# Designing a minibinder for a Pseudonocardia LysR substrate binding domain

The binder covers a largely hydrophobic patch formed by target helices and neighboring strands, edged with polar and charged side chains. The target is a LysR substrate binding domain-containing protein from Pseudonocardia, and the 67-residue minibinder meets it mainly through its own helices 2 and 3. All structures and binding effects here are computed, not measured.

Target sequence: MLRGRVRIPGTRAARLPDETRVAAVPEGDEPAARASLALADLVGRTVAINRVTGTTAASLWPAASRLEISWVATTEDWLVRIASGGAVGVTPAATSQLHRLPGVAYVPLADAPPVPVWLVWTDPPTHPAVPRLVALVQEVTGGPAG

Starting binder: HMSYEEILRRNLEYLESHEDIDDPVMREFKEILREALERRDEEFMELVVFAGIYILNAIEERLERRQ

Each variant is built on and compared with the template, the best design so far. Mutations are always in the binder, and their contact partners are in the target.

## The hydrophobic patch and its borders

Problem: I32 rests on target R132 and L133, F44 on H127, A129, V130 and L133, and L47 on L119, W121, V130 and L133. What does I32E+F44H+L47I do?

Solution: It is predicted to weaken binding greatly. The pose shifts, and although E32 forms a salt bridge with target R132, H44 keeps only H127 and I47 only V130. Lost hydrophobic packing probably outweighs the new charge pair, though no single mutation can be blamed.

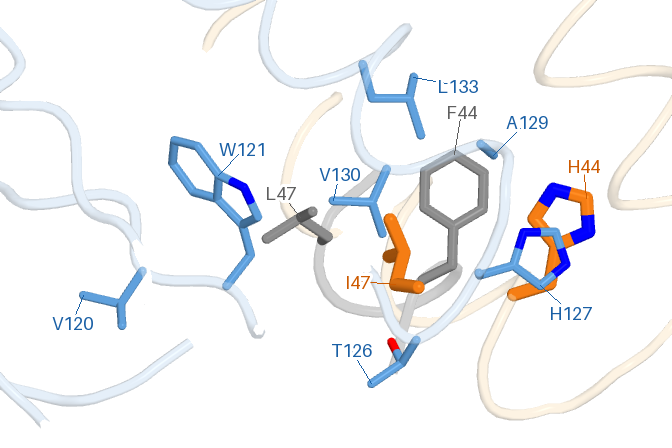
L47I and F44H near target W121, H127, V130 and L133, with old side chains gray, new ones orange and target residues blue. Throughout, dashed lines are the polar contacts of just the one model drawn; the text counts only contacts that most of the models share.

Problem: H1 touches target E76, E31 grazes R132, and L47 lies in the hydrophobic patch. How does H1S+E31Q+L47M compare?

Solution: Predicted binding is essentially unchanged. S1 has no lasting partner and Q31 still grazes target R132. M47 retains leucine's contacts, probably because flexible methionine adapts to the same space.

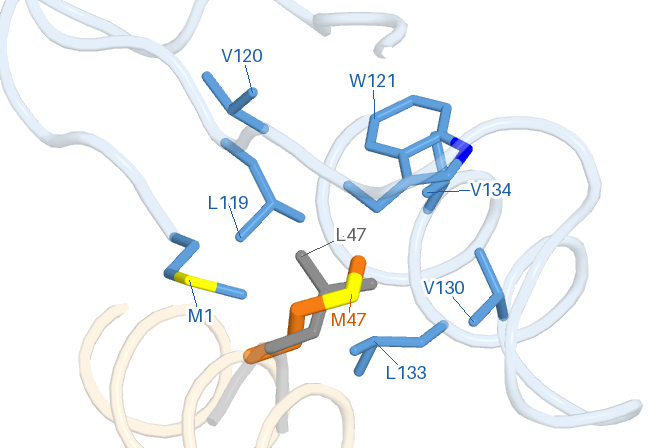
L47M beside target L119, W121, V130 and L133.

Problem: Binder M2, H18 and M26 make no persistent target contact. What follows from M2P+H18F+M26P?

Solution: The variant ranks about the same. The replacements also stay off the target, which likely explains the tolerance.

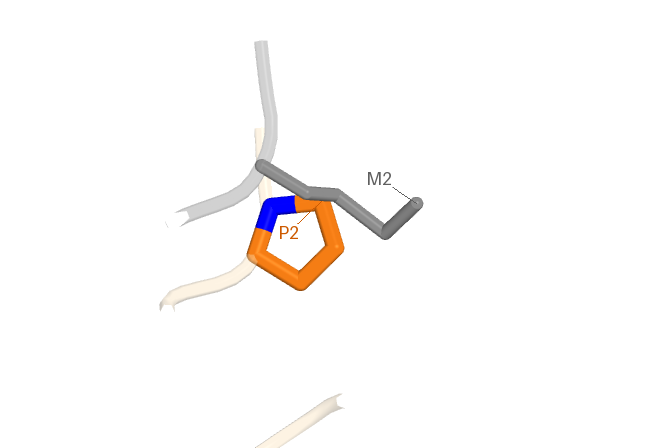
M2P, with no target residue close enough to draw.

Problem: V25 lies against target L136 and V140, E35 bonds to H127 and R132, and F44 covers H127, A129, V130 and L133. What about V25L+E35K+F44Y?

Solution: These mutations are predicted to be harmless. L25 keeps valine's partners, while K35 loses its contacts. Y44 still covers target H127, V130 and L133, suggesting that tyrosine's ring can stand in for phenylalanine's.

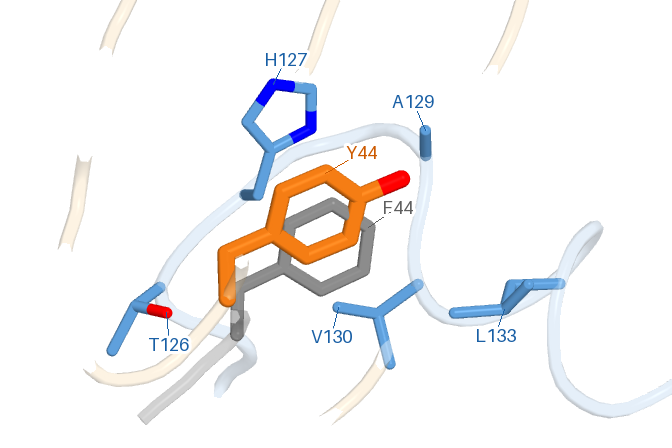
F44Y near target H127, A129, V130 and L133.

Problem: E28 pairs with target R132 and touches L136, while I55 meets L136 and V137. Does E28D+I55V matter?

Solution: Predicted binding barely moves. The shorter D28 loses the salt bridge, which appears dispensable, and V55 keeps both hydrophobic partners.

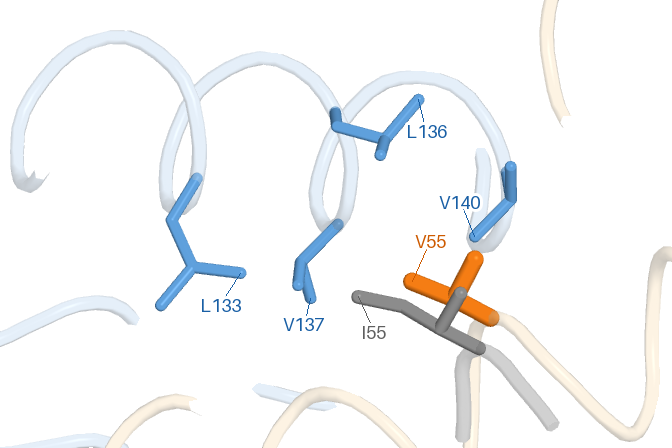
I55V beside target L136 and V137.

Problem: E31 skims target R132, E43 hydrogen-bonds to T122, and F50 leans on M1 and L98. How does E31Q+E43L+F50Y fare?

Solution: It ranks level with the template. Q31 still skims target R132, and L43 gives up the bonds to T122. Y50 touches target T95 and L98 and hydrogen-bonds to H99, possibly offsetting that loss.

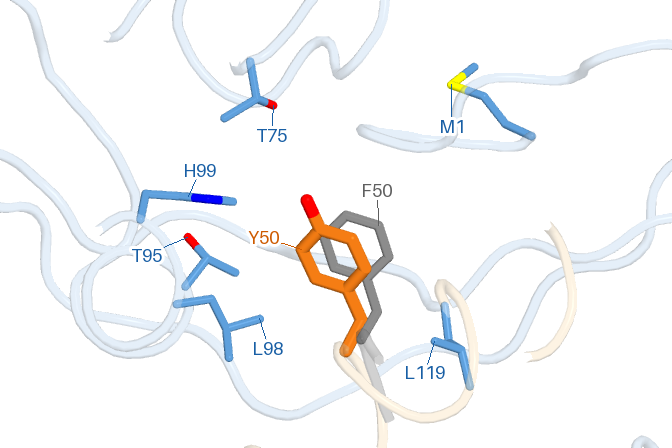
F50Y among target M1, T95, L98 and H99.

Problem: I32 contacts target R132 and L133, D41 hydrogen-bonds to T126, and I53 meets A94 and L98. What does I32V+D41E+I53L change?

Solution: Predicted binding stays much the same. E41 loses the hydrogen bond, but V32 keeps target L133 and L53 keeps both partners. Similar aliphatic side chains seem able to do the same work.

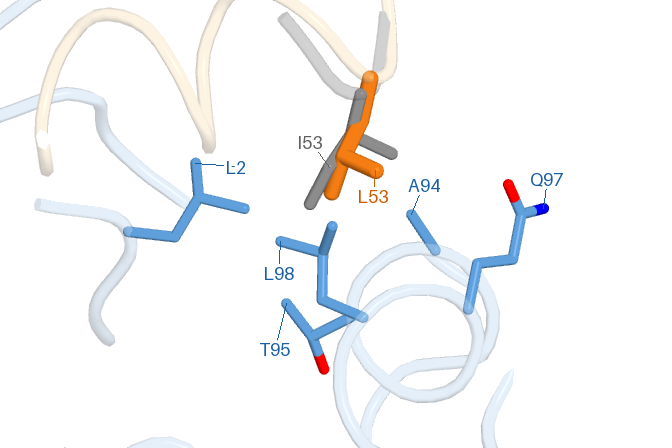
I53L near target A94 and L98.

Problem: L47 sits among target L119, W121, V130 and L133, I55 meets L136 and V137, and A58 touches V140. What is the effect of L47F+I55F+A58M?

Solution: This is a much poorer predicted binder. F47 adds target V134, F55 adds V140, and M58 keeps V140, yet binder E35 and D41 lose hydrogen bonds to target H127 and T126. The combined bulk may disturb how the helices seat, so extra contacts need not mean a better fit.

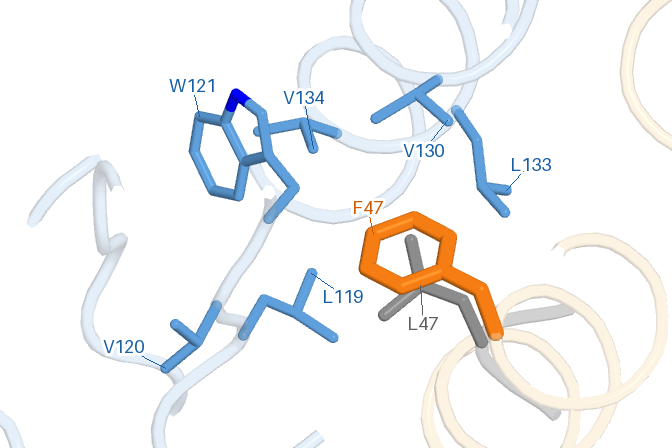
L47F among target L119, W121, V130, L133 and V134.

## The charged rim and helix 3

Problem: E31 brushes target R132, while E35 forms a salt bridge with it and a backbone hydrogen bond to H127. How does E31D+E35R rank?

Solution: It ranks alongside the template. R35 keeps the backbone bond but brings positive charge near target R132. D31 now pairs with that arginine, perhaps compensating.

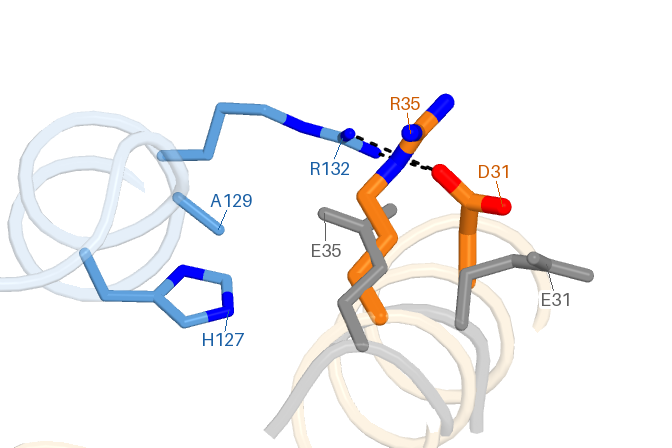
E35R and E31D near target H127 and R132.

Problem: E28 contacts target R132 and L136, and F50 contacts M1 and L98. What does E28K+F50V do?

Solution: The pair is predicted to be neutral. K28 keeps target L136 and switches its salt bridge to E139, so this rim offers partners for either charge. V50 trades its contacts for target L2 and L119, apparently an even exchange.

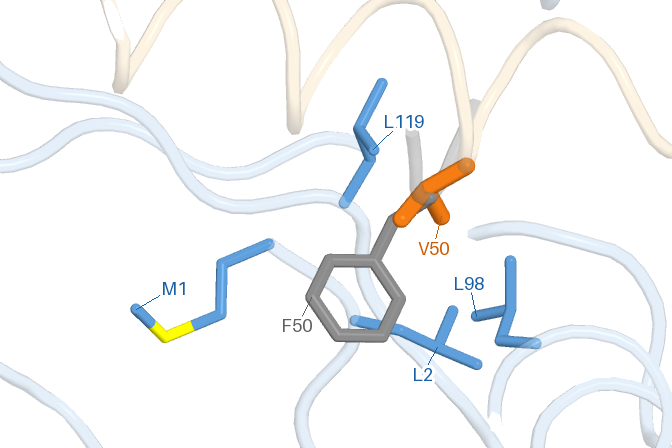
F50V near target M1, L2, L98 and L119.

Problem: E43 bonds to target T122, F44 covers H127, A129, V130 and L133, and I55 meets L136 and V137. What about E43H+F44L+I55F?

Solution: Predicted binding is reduced. H43 loses the hydrogen bonds, L44 retains only target H127, and F55 moves to V140. Losing the ring at 44 is a plausible cause, but the other mutations may contribute.

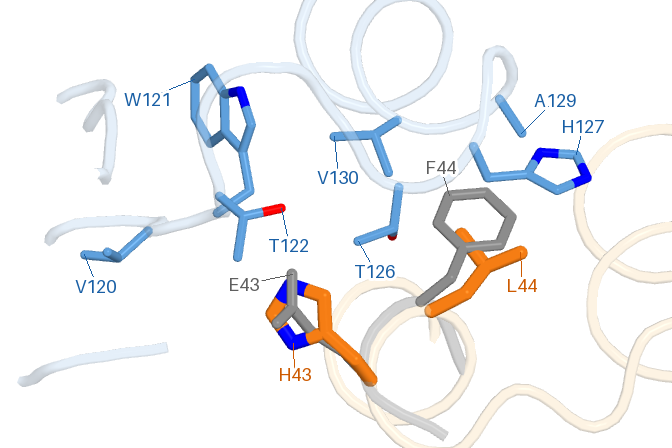
F44L and E43H near target T122, H127, A129 and V130.

Problem: E43 hydrogen-bonds to target T122, and L47 nestles against L119, W121, V130 and L133. How does E43G+L47P fare?

Solution: It is predicted to be harmful. G43 makes no lasting contact and P47 only grazes target M1 and L133. Glycine and proline also tend to destabilize helices, which may compound the lost packing.

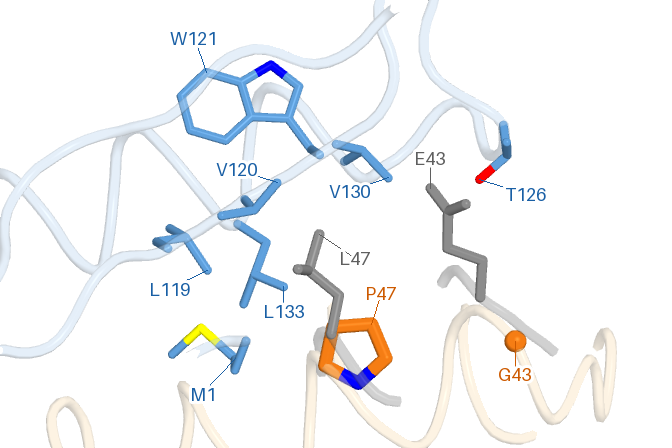
L47P and E43G near target L119, W121, V130 and L133.

Problem: F50 leans on target M1 and L98, and N57 just reaches Q97. What is the effect of F50I+N57R?

Solution: It is predicted to strengthen binding and becomes the template. I50 contacts target M1, L2, L98 and L119, combining the partners of phenylalanine and valine at this position. The long R57 forms a salt bridge with target E19 and a hydrogen bond to Q97. Either mutation could supply the gain.

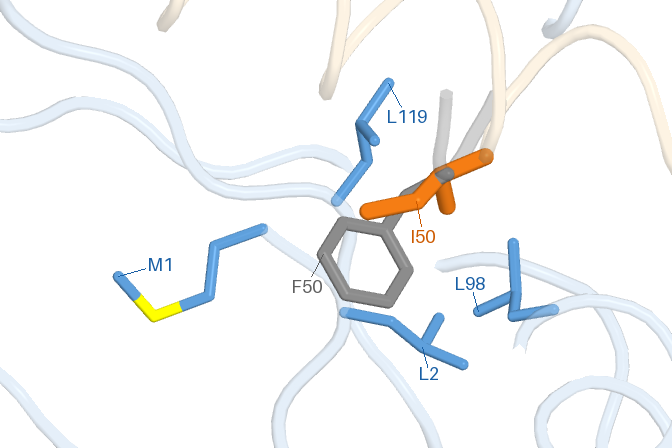
F50I among target M1, L2, L98 and L119.

Problem: H1 now touches target L101, while Y54 spans L16, P17, E19, V137 and T141 and hydrogen-bonds to E19. What does H1N+Y54P do?

Solution: The variant ranks worse. N1 bonds to the backbone of target R100, but P54 keeps only V137 and T141. Losing tyrosine's reach to the target loop, with a proline now inside helix 3, is the likely cost.

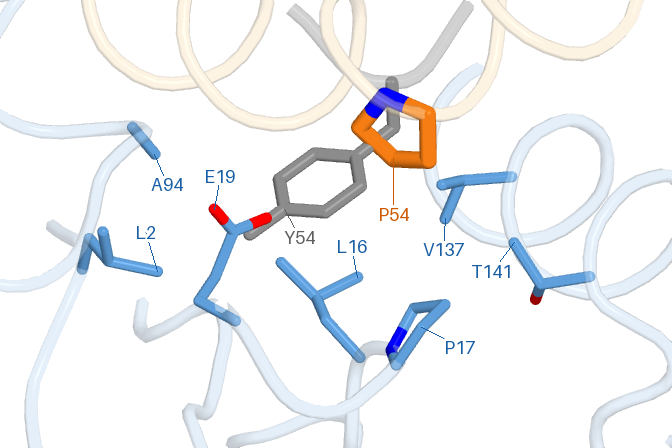
Y54P near target L16, P17, E19, V137 and T141.

## The periphery and helix 2

Problem: Binder R10, E13 and E64 have no regular target partners. Does R10E+E13A+E64A matter?

Solution: Predicted binding is about the same. The new residues also stay clear of the target, so these charge changes probably have little to act on.

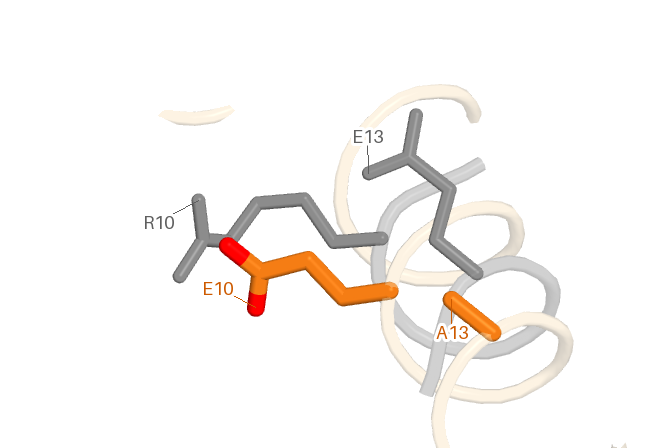
R10E and E13A, with no target residue near enough to draw.

Problem: E28 and E31 both pair with target R132 in this template, E28 also touches L136, and F44 covers H127, A129, V130 and L133. How does E28A+E31Q+F44V compare?

Solution: Predicted binding is sharply reduced. No reliable pose emerges, so new contacts cannot be assigned. Earlier changes at 28 and 31 were tolerated, which casts suspicion on F44V, though removing both salt bridges together could also matter.

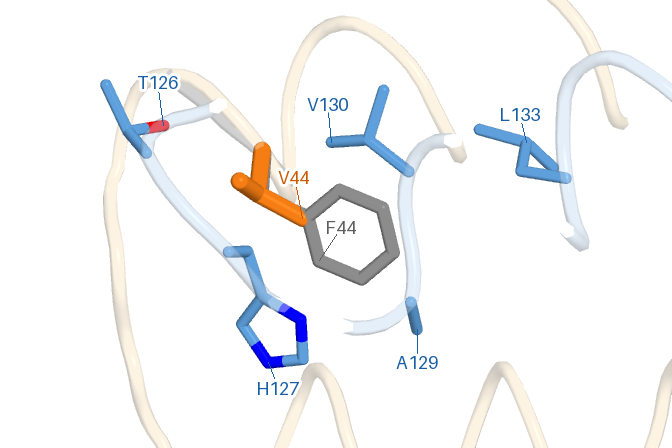
F44V laid onto the template's pose, near target H127, A129, V130 and L133.

Problem: Neither M2 nor E60 of the binder holds a target contact. What follows from M2P+E60R?

Solution: It is predicted to be harmless. Neither replacement engages the target. Binder R57 loses its salt bridge to target E19, suggesting that this bond is not essential.

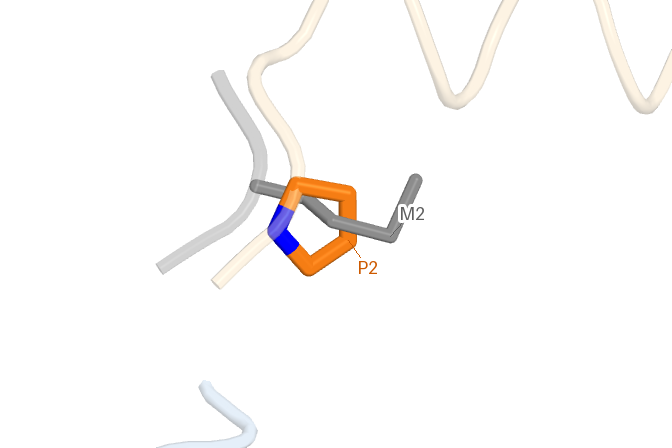
M2P, with no target residue within drawing range.

Problem: H1 touches target L101, R10 has no stable partner, and E31 pairs with R132. What does H1N+R10E+E31S do?

Solution: This is a better predicted binder, and it becomes the template. N1 and E10 graze target R100, S31 hydrogen-bonds to R132, and binder E46 gains a bond to the backbone of target M1. These small changes do not clearly explain the gain, and no mutation is isolated.

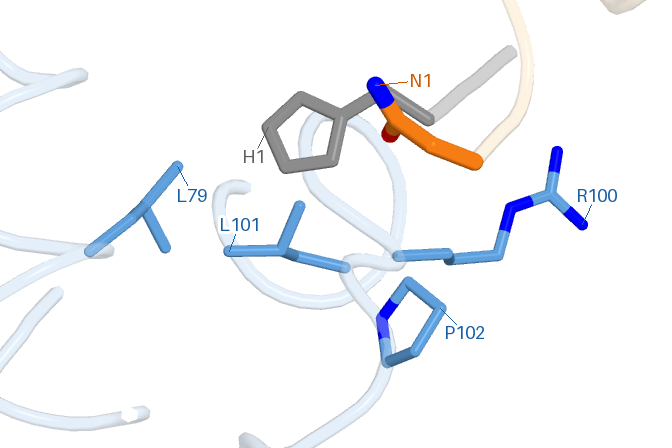
H1N near target R100, L101 and P102.

Problem: I21 is off the interface, and R39 rests on target H127. How does I21V+R39Y rank?

Solution: It ranks about even with the template. V21 stays off the target, while Y39 keeps the contact with target H127 and adds a backbone hydrogen bond. This edge appears to accept either side chain.

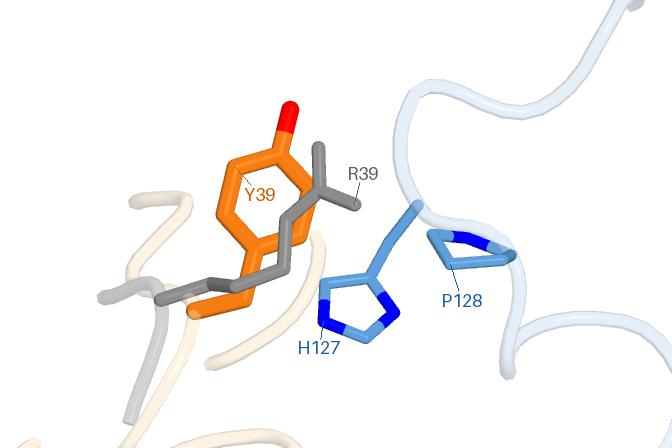
R39Y beside target H127 and P128.

## The whole interface

The best design carries F50I+N57R and H1N+R10E+E31S. It ranks far better than the start, and its interface is predicted with confidence.

Final binder: NMSYEEILRENLEYLESHEDIDDPVMREFKSILREALERRDEEFMELVVIAGIYILRAIEERLERRQ

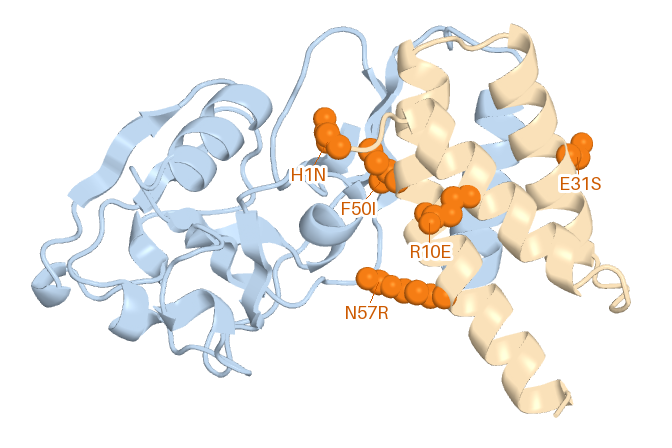
The final complex, with the target pale blue, the binder pale orange and side chains that differ from the start as orange spheres.

The predictions favor a closely fitted hydrophobic core. Binder position 44 suits phenylalanine or tyrosine over target H127, V130 and L133, and position 47 suits leucine or methionine against L119 and W121. Binder Y54 bridges target L16, P17 and E19 to V137 and T141. Moderately sized aliphatic residues fit at 25, 32, 53 and 55.

The favored design also pairs binder I50, against target M1, L2, L98 and L119, with R57 reaching toward E19. The polar rim around target R132 is more forgiving, accepting varied side chains at binder positions 28, 31 and 35.

The predictions disfavor variants that put histidine, leucine or valine at 44, proline at 47 or 54, or added bulk at 47, 55 and 58 together. Each of these was tried alongside other mutations, so the individual warnings remain inferences.